Editing a minibinder against a HEAT repeat protein

The target is a HEAT repeat domain-containing protein from Pseudomonadota.

Target sequence: MKLSALRVKARRNTLEVEHILTAAKARLPGLRDELNRLSDECSWSRSPYLPDGTHVVPLAKWAEIAGAYAEEGIDALGVLADDPENVAYVIGLLEELQSHAAVNALMDFFSAVMQRPELAPETAWRLTSAYNLLLSFKDGVVATDEQATAVRTFLMRLLPLATTEHQTCLLFCALRGVGDASSLDFLVSHRDLAPPNETIRMTAMRAIRQRLRNTR

Starting minibinder: GIVEAMQAELRRLEKDIDHLERLPSSREVKREASKHLNELYQIVSENPDLREAGRELIERAAKLLA

Backbone model:
């Protein structure tokens, strides 16, 4: 009999994951802090946030996804995204690549969800967060007209499904990167929000106004 | 329990936000604040008992984006 299944599983997964994580941290520096944090928490085996040993499982998933990307490139991530268990990890890796290829991959792999977000709402909100991190900060990607149109159209489809402050926050954050004049009209009309979302609304309006002034 | 675990996570996020607040404003600081904002909203939406503590951190993270 191997060592107790829990200890042997945790040790084996940790060693395999640490090898892959070393390569992933070198190639995907945007994930370095998250992978470091998860690796440190797995050394005491449980996150209070996820009491079922999820930290060991997330590291193994990150290693699998990062390994596939390292060996086969972005196209391998599309195959992996067919498994719902991998979706959040595929999106998370793509959001850290900070490239037009990553934006195009999200648009391609999740085109059905972007057209009909009600079919997979959790995936739609995860995509919104990824598009924000890829497109709303100048040290990342400046959206092409095609990318901005596709992402903005998706966000407007998602808007009627927003029922929480969190969902509203995600939409406003993503509109910073891809919003246009019609998005600005929408944001102007959405006053009287709780202070955190009012701050984000104003930030989104400022970013859109700046972009509209700078495009000629 | 779950609440104690989420309280520990809020303390970790508070330390991270404290650190970001001491750095010069930059696009990287704003990107990290946006990540924390999303995570904080997740915690408070799933844990009603933590809404008041989490909302202070949400407001601080949102100000870093401004």
């Amino acid at each position: 009999m191997k060592l107790s299944a829990l200890r042997v599983k945790a040790r084996r997964n940790t060693l395999e994951v640490e090898h892959i994580l070393t390569a992933a941290k070198a190639r995907l520096p945007g994930l370095r802090d998250e992978l470091n944090r998860l690796s440190d928490e797995c050394s005491w085996s449980r996150s209070p946030y996820l009491p079922d040993g999820t930290h060991v499982v997330p590291l193994a998933k990150w290693a699998e996804i990062a390994g596939a990307y390292a060996e086969e490139g972005i196209d391998a991530l599309g195959v992996l995204a067919d498994d719902p268990e991998n979706v959040a990890y595929v999106i998370g890796l793509l959001e850290e690549l900070q490239s037009h290829a990553a934006v195009n991959a999200l648009m391609d792999f999740f085109s059905a969800v972007m057209q009909r977000p009600e079919l997979a709402p959790e995936t739609a909100w995860r995509l919104t967060s990824a598009y924000n991190l890829l497109l709303s900060f100048k040290d990342g990607v400046v959206a092409t007209d095609e990318q901005a149109t596709a992402v903005r159209t998706f966000l407007m489809r998602l808007l009627p499904l927003a029922t929480t402050e969190h969902q509203t926050c995600l939409l406003f954050c993503a509109l910073r990167g891809v919003g246009d004049a019609s998005s600005l009209d929408f944001l102007v009309s959405h006053r009287d929000l709780a202070p955190p979302n009012e701050t984000i609304r104003m930030t989104a309006m400022r970013a859109i106004r700046q972009r509209l002034r700078n495009t000629r | 329990g779950i609440v104690e675990a989420m309280q520990a996570e809020l303390r970790r996020l508070e330390k991270d936000i404290d650190h970001l607040e001491r750095l010069p404003s930059s696009r990287e600081v704003k990107r990290e604040a946006s990540k924390h904002l999303n995570e904080l909203y997740q915690i408070v939406s799933e844990n009603p008992d933590l809404r008041e503590a989490g909302r202070e951190l949400i407001e601080r993270a949102a100000k870093l984006l401004a």

Every structure here, and every verdict on whether an edit strengthens, weakens or maintains binding, is computed rather than measured.

1. The first mutant changes K to Q at position 30, where the binder's second helix rests against target F137. It ranks about level with the starting design, which remains the incumbent, the best design so far. Glutamine keeps the F137 contact, while the binder shifts and trades some contacts elsewhere. The positive charge at this position therefore seems dispensable.

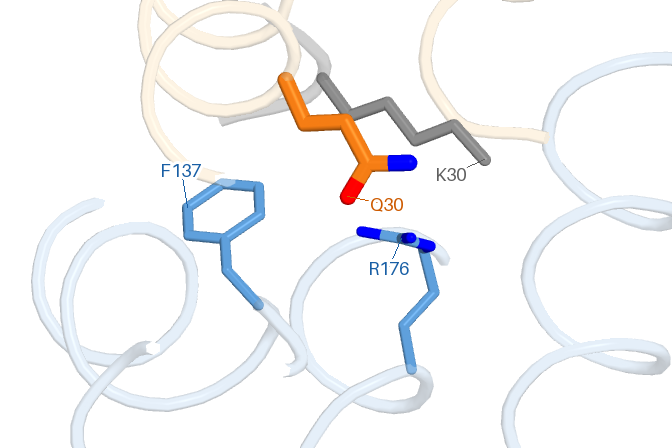
K to Q at position 30 beside target F137 and R176, with the old side chain gray, the new one orange and target residues blue. Each close-up shows one of several predicted models, with close polar atoms joined by dashes; a bond that most other predictions lack is treated as absent in the text.

2. Next comes K to T at position 63, in the third helix, where the lysine only grazes target T199. This mutant is predicted to bind better and becomes the incumbent. Threonine makes no lasting target contact, but the pose shifts: binder L65 meets target R176, and binder R27 leaves target K138 and hydrogen bonds to Q98. The benefit is probably indirect.

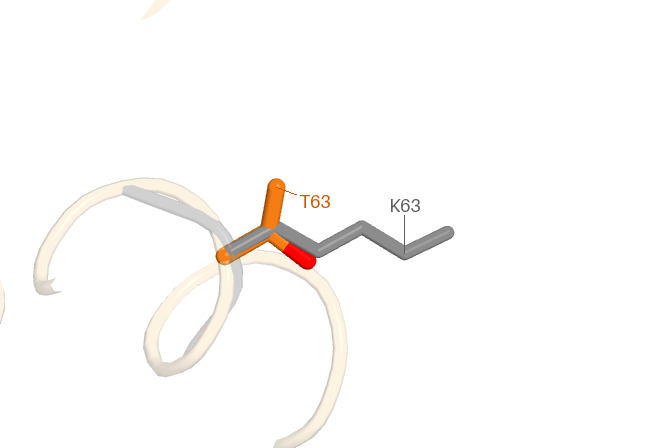
K to T at position 63, with no target residue near enough to draw.

3. The edit S to K at position 45 replaces a second-helix serine that has no stable contact with the target. The mutant ranks far worse and is discarded. It cannot be placed reliably on the target, and the serine's contacts offer no explanation for the loss.

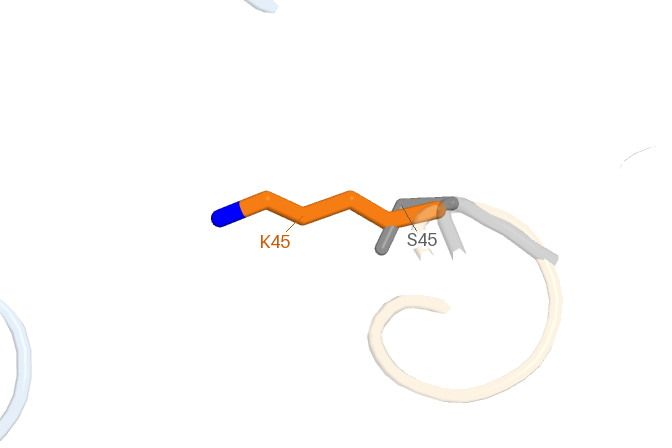
S to K at position 45, laid onto the incumbent's pose, with no target residue in drawing range.

4. Binder L37, in the second helix, lies against target C169. Changing L to Y at position 37 is predicted to destabilize the complex greatly, so leucine stays. No dependable binding arrangement emerges. A plausible reason is that this small nonpolar patch has no room for a longer, rigid ring tipped with a hydroxyl.

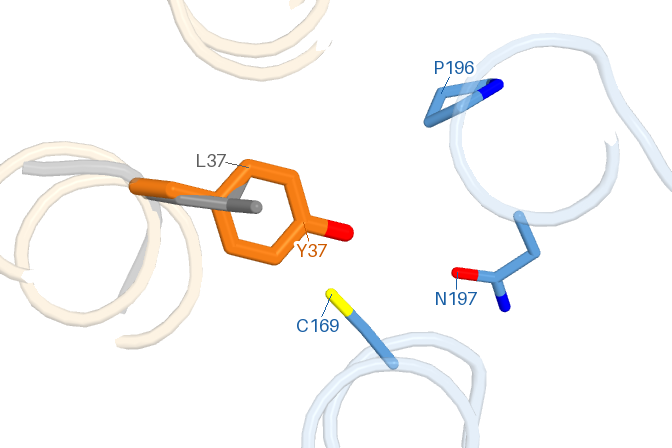
L to Y at position 37, overlaid on the incumbent's pose near target C169, P196 and N197.

5. This mutant changes R to H at position 31, in the second helix. The arginine forms a salt bridge with target E96, hydrogen bonds to the backbone of E95 and L133, and touches Q98, L133 and F137. The mutant is predicted to bind far worse and is dropped. In a shifted pose, histidine holds L133 and F137 but loses E95, E96 and Q98. Being shorter and mostly uncharged, it probably offers too little to replace those interactions.

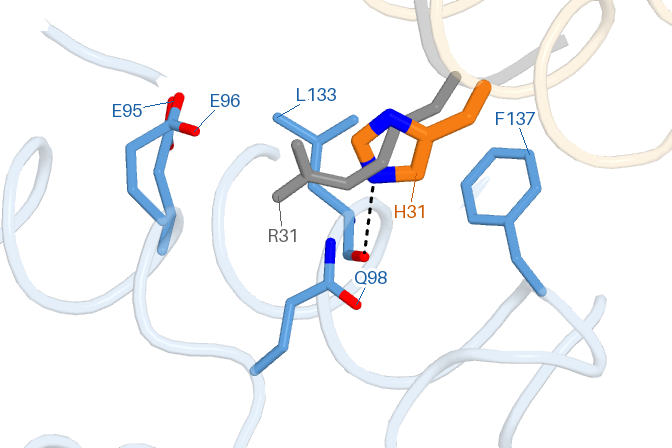
R to H at position 31, with target E95, E96, Q98, L133 and F137.

6. One helical turn along, binder K35 pairs with target E96 and leans on L133. With K to H at position 35, the design ranks far worse, and lysine is retained. The mutant's placement is uncertain, but histidine likely lacks both the reach and the charge to sustain the salt bridge.

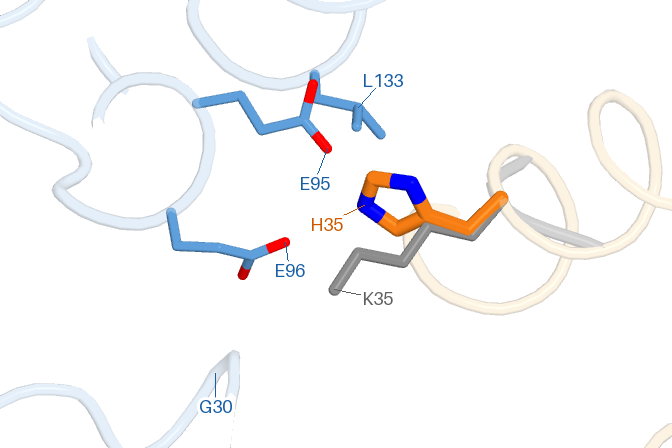
K to H at position 35, set on the incumbent's pose near target E95, E96 and L133.

7. The edit A to R at position 62 alters a third-helix residue that sits against target I200. Predicted binding is far worse, and the incumbent stands. There is no trustworthy pose to inspect. Alanine presumably lets the helix approach this hydrophobic surface closely, whereas a long, charged arginine would crowd it.

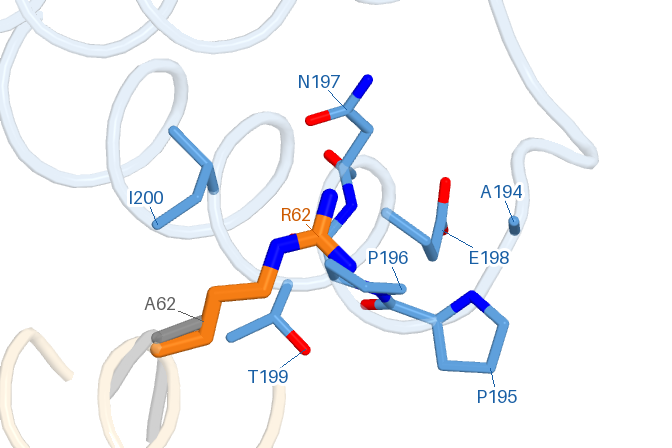
A to R at position 62, laid onto the incumbent's pose beside target residues A194 through I200.

8. Returning to the lysine that touches target F137, this mutant changes K to Y at position 30. It ranks far worse and is set aside. Its binding geometry is unresolved. Since glutamine is tolerated here, the bulk and rigidity of the ring are likelier causes than the lost charge.

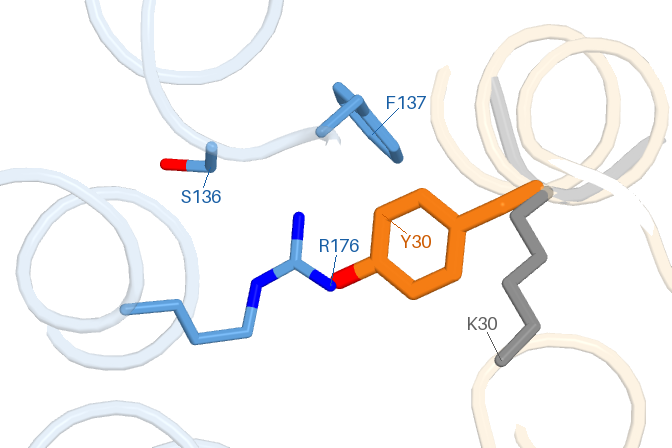
K to Y at position 30, overlaid on the incumbent's pose with target S136, F137 and R176.

9. Binder N38, in the second helix, hydrogen bonds to target H166. The edit N to H at position 38 is predicted to destabilize the complex and is not kept. Histidine preserves the bond and adds packing against target H166, C169 and L170, while binder R31 loses touch with target Q98. These contacts do not readily explain the decline; the ring may fit less comfortably than the small amide.

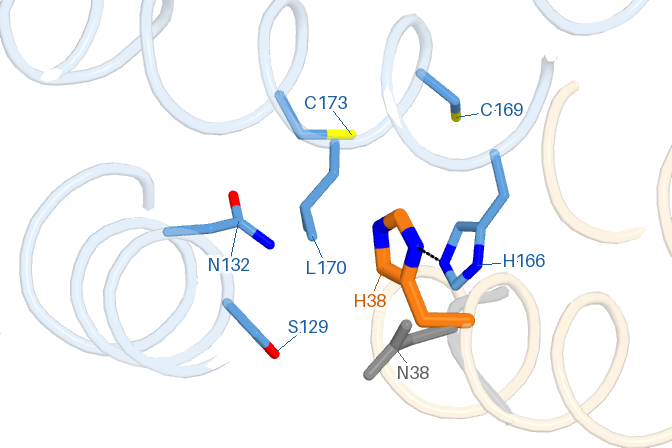
N to H at position 38, among target N132, H166, C169 and L170.

10. The edit R to E at position 31 reverses the charge of the residue that pairs with target E96 and also contacts E95, Q98, L133 and F137. The mutant is predicted to bind far worse, so arginine remains. No convincing complex is obtained. Glutamate would put a negative charge near E96, probably turning attraction into repulsion.

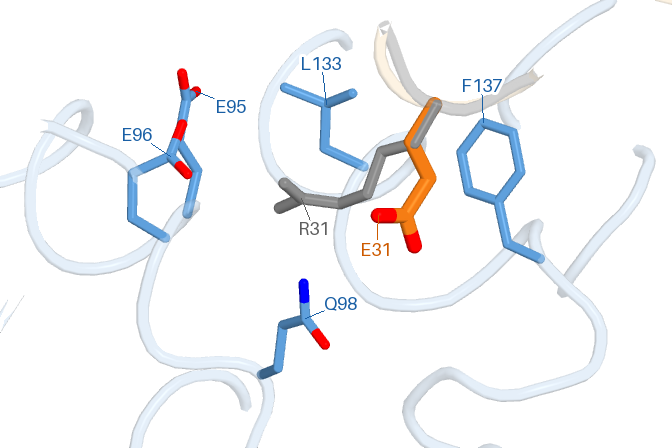
R to E at position 31, set on the incumbent's pose near target E95, E96, Q98, L133 and F137.

11. The edit R to E at position 27 reverses a charge early in the second helix, where arginine hydrogen bonds to target Q98 and touches F137 and D139. The mutant ranks better and becomes the incumbent. Glutamate hydrogen bonds to the backbone of target K138 and lies against K138 and D139, despite sharing the latter's charge. As the pose shifts, binder R31 gives up target E95, E96 and Q98 for a salt bridge with D139. The gain may come from removing an arginine near target K138 and letting R31 pair with this loop.

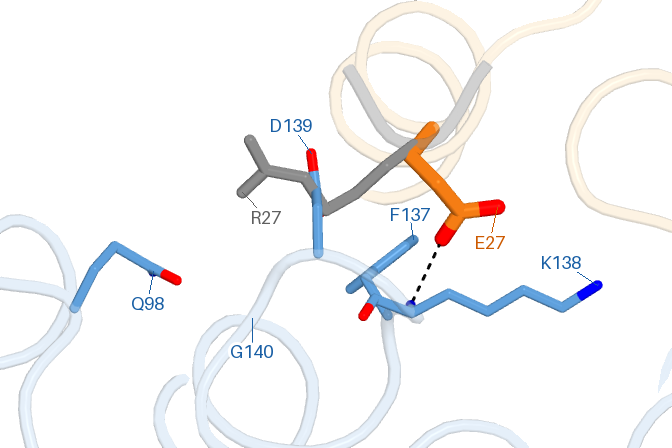
R to E at position 27, with target Q98, F137, K138, D139 and G140.

12. In the third helix, binder R55 forms a salt bridge with target E165. Changing R to A at position 55 leaves predicted binding about the same, and the incumbent is kept. Alanine has no persistent target contact. The bridge apparently contributes little, as is common when charged groups can interact with water instead.

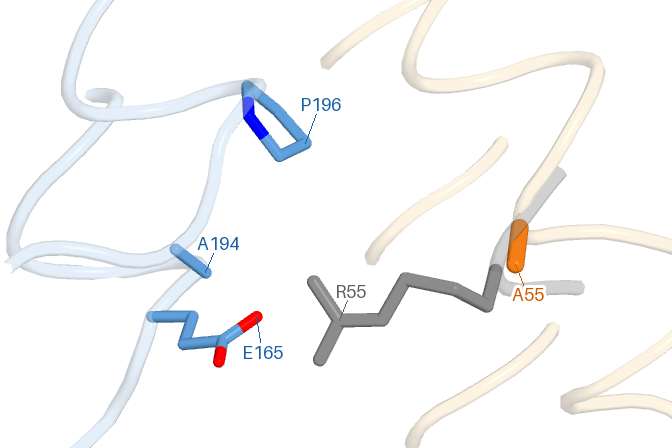
R to A at position 55, with target E165, A194 and P196.

13. This mutant changes Q to R at position 42, a second-helix site that just brushes target H166. It ranks alongside the incumbent without replacing it. The new arginine comes near the similarly charged target R126. With no evident penalty, the site probably leaves room for a flexible side chain to ease the repulsion.

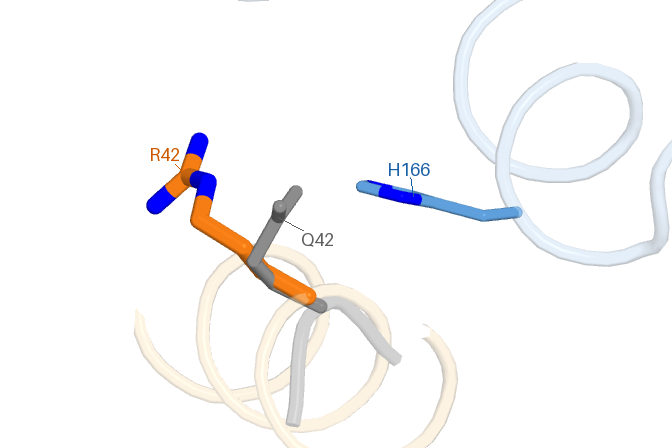
Q to R at position 42, beside target H166.

14. The edit E to P at position 27 removes the glutamate that bonds to the backbone of target K138 and touches K138 and D139. Predicted stability is essentially unchanged, so glutamate stays. Proline, often tolerated near the start of a helix, retains only the packing against D139. This suggests that the earlier gain owes more to losing arginine than to glutamate's hydrogen bond or charge.

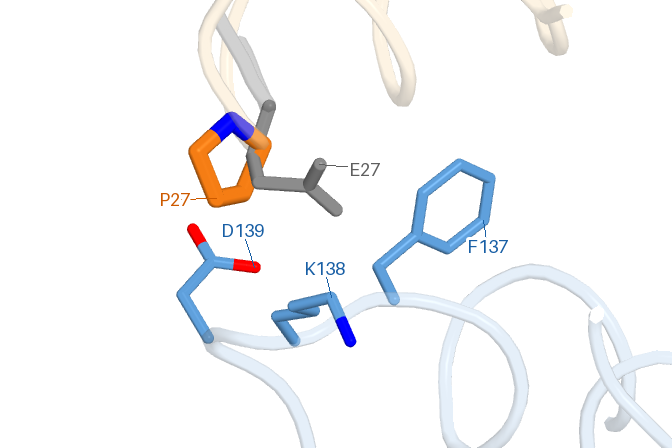
E to P at position 27, with target F137, K138 and D139.

15. Binder E59, in the third helix, rests on target P196. With E to A at position 59, the mutant is predicted to bind about as well as the incumbent, which carries on. Alanine hardly reaches P196, so that contact appears to be a minor one.

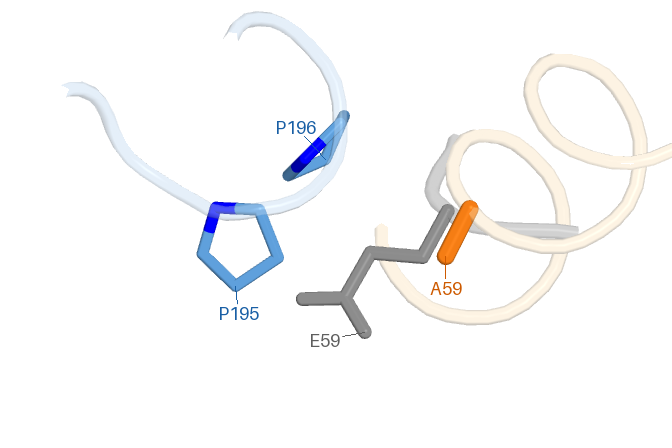
E to A at position 59, near target P195 and P196.

16. Next is R to W at position 31, where the arginine now pairs with target D139 and touches F137. The ranking scarcely moves, and arginine is retained. In a shifted pose, tryptophan covers target E96, L133 and F137 and hydrogen bonds to the L133 backbone. Its broad ring may compensate for the lost salt bridge as histidine does not, although histidine was tested with R27 still in the binder, so the comparison is imperfect.

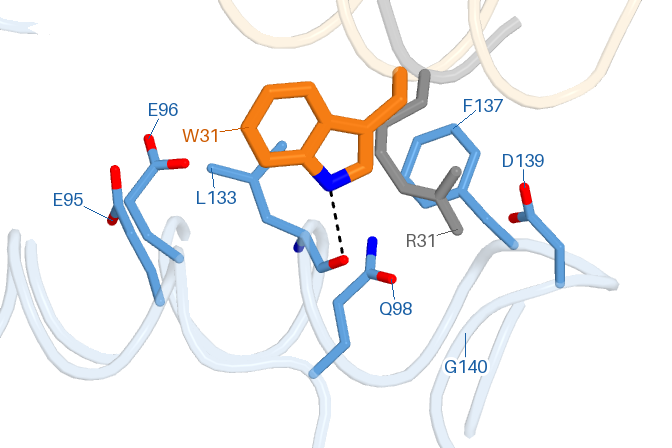
R to W at position 31, among target E96, L133, F137 and D139.

17. The edit E to L at position 59 puts a hydrophobic residue in place of the glutamate lying on target P196. It is predicted neither to stabilize nor to destabilize the complex appreciably, and is not adopted. Leucine contacts target P195 instead. With acidic, small and hydrophobic residues performing alike, this position seems permissive.

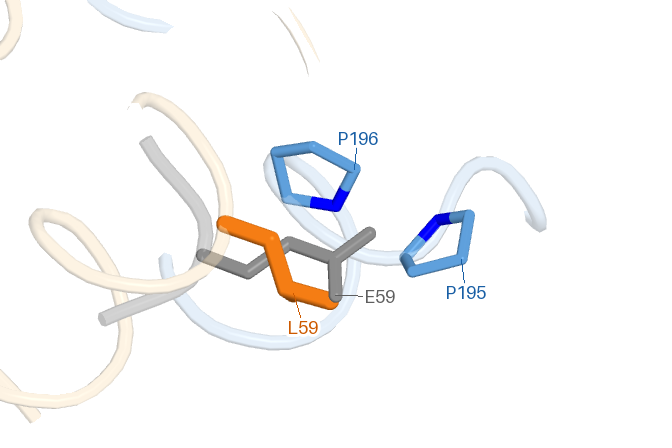
E to L at position 59, near target P195 and P196.

The best design overall carries K to T at position 63 and R to E at position 27. It ranks far better than the starting design, and its interface is modelled with confidence.

Final minibinder: GIVEAMQAELRRLEKDIDHLERLPSSEEVKREASKHLNELYQIVSENPDLREAGRELIERAATLLA

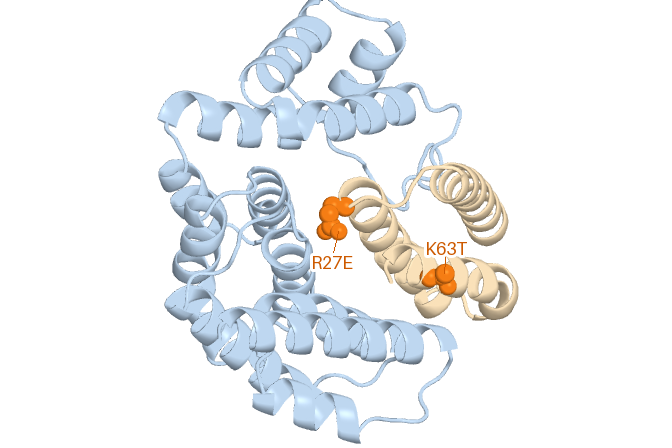
The whole final complex, with the target pale blue, the binder pale orange and the side chains changed from the start as orange spheres.

For this target, the predictions favor an interface carried by the binder's second helix, with support from the third. They favor lysine at 35 to reach target E96, leucine at 37 against C169 and I200, a small amide at 38 bonded to H166, and alanine at 62 against P196 and I200. Beside target F137, position 30 suits a slender, flexible side chain such as lysine or glutamine, and position 31 a large one, arginine or tryptophan. Binder S34 bonds to target N132, binder Y41 meets target E165, H166, C169 and N197, and binder L65 meets target F137, R176 and I200, but no edit tests these three.

The predictions also favor glutamate or proline over arginine at 27 and threonine over lysine at 63, while positions 42, 55 and 59 tolerate the replacements tried. They disfavor tyrosine at 30 or 37, histidine at 31, 35 or 38, glutamate at 31, arginine at 62 and, for reasons the contacts do not reveal, lysine at 45.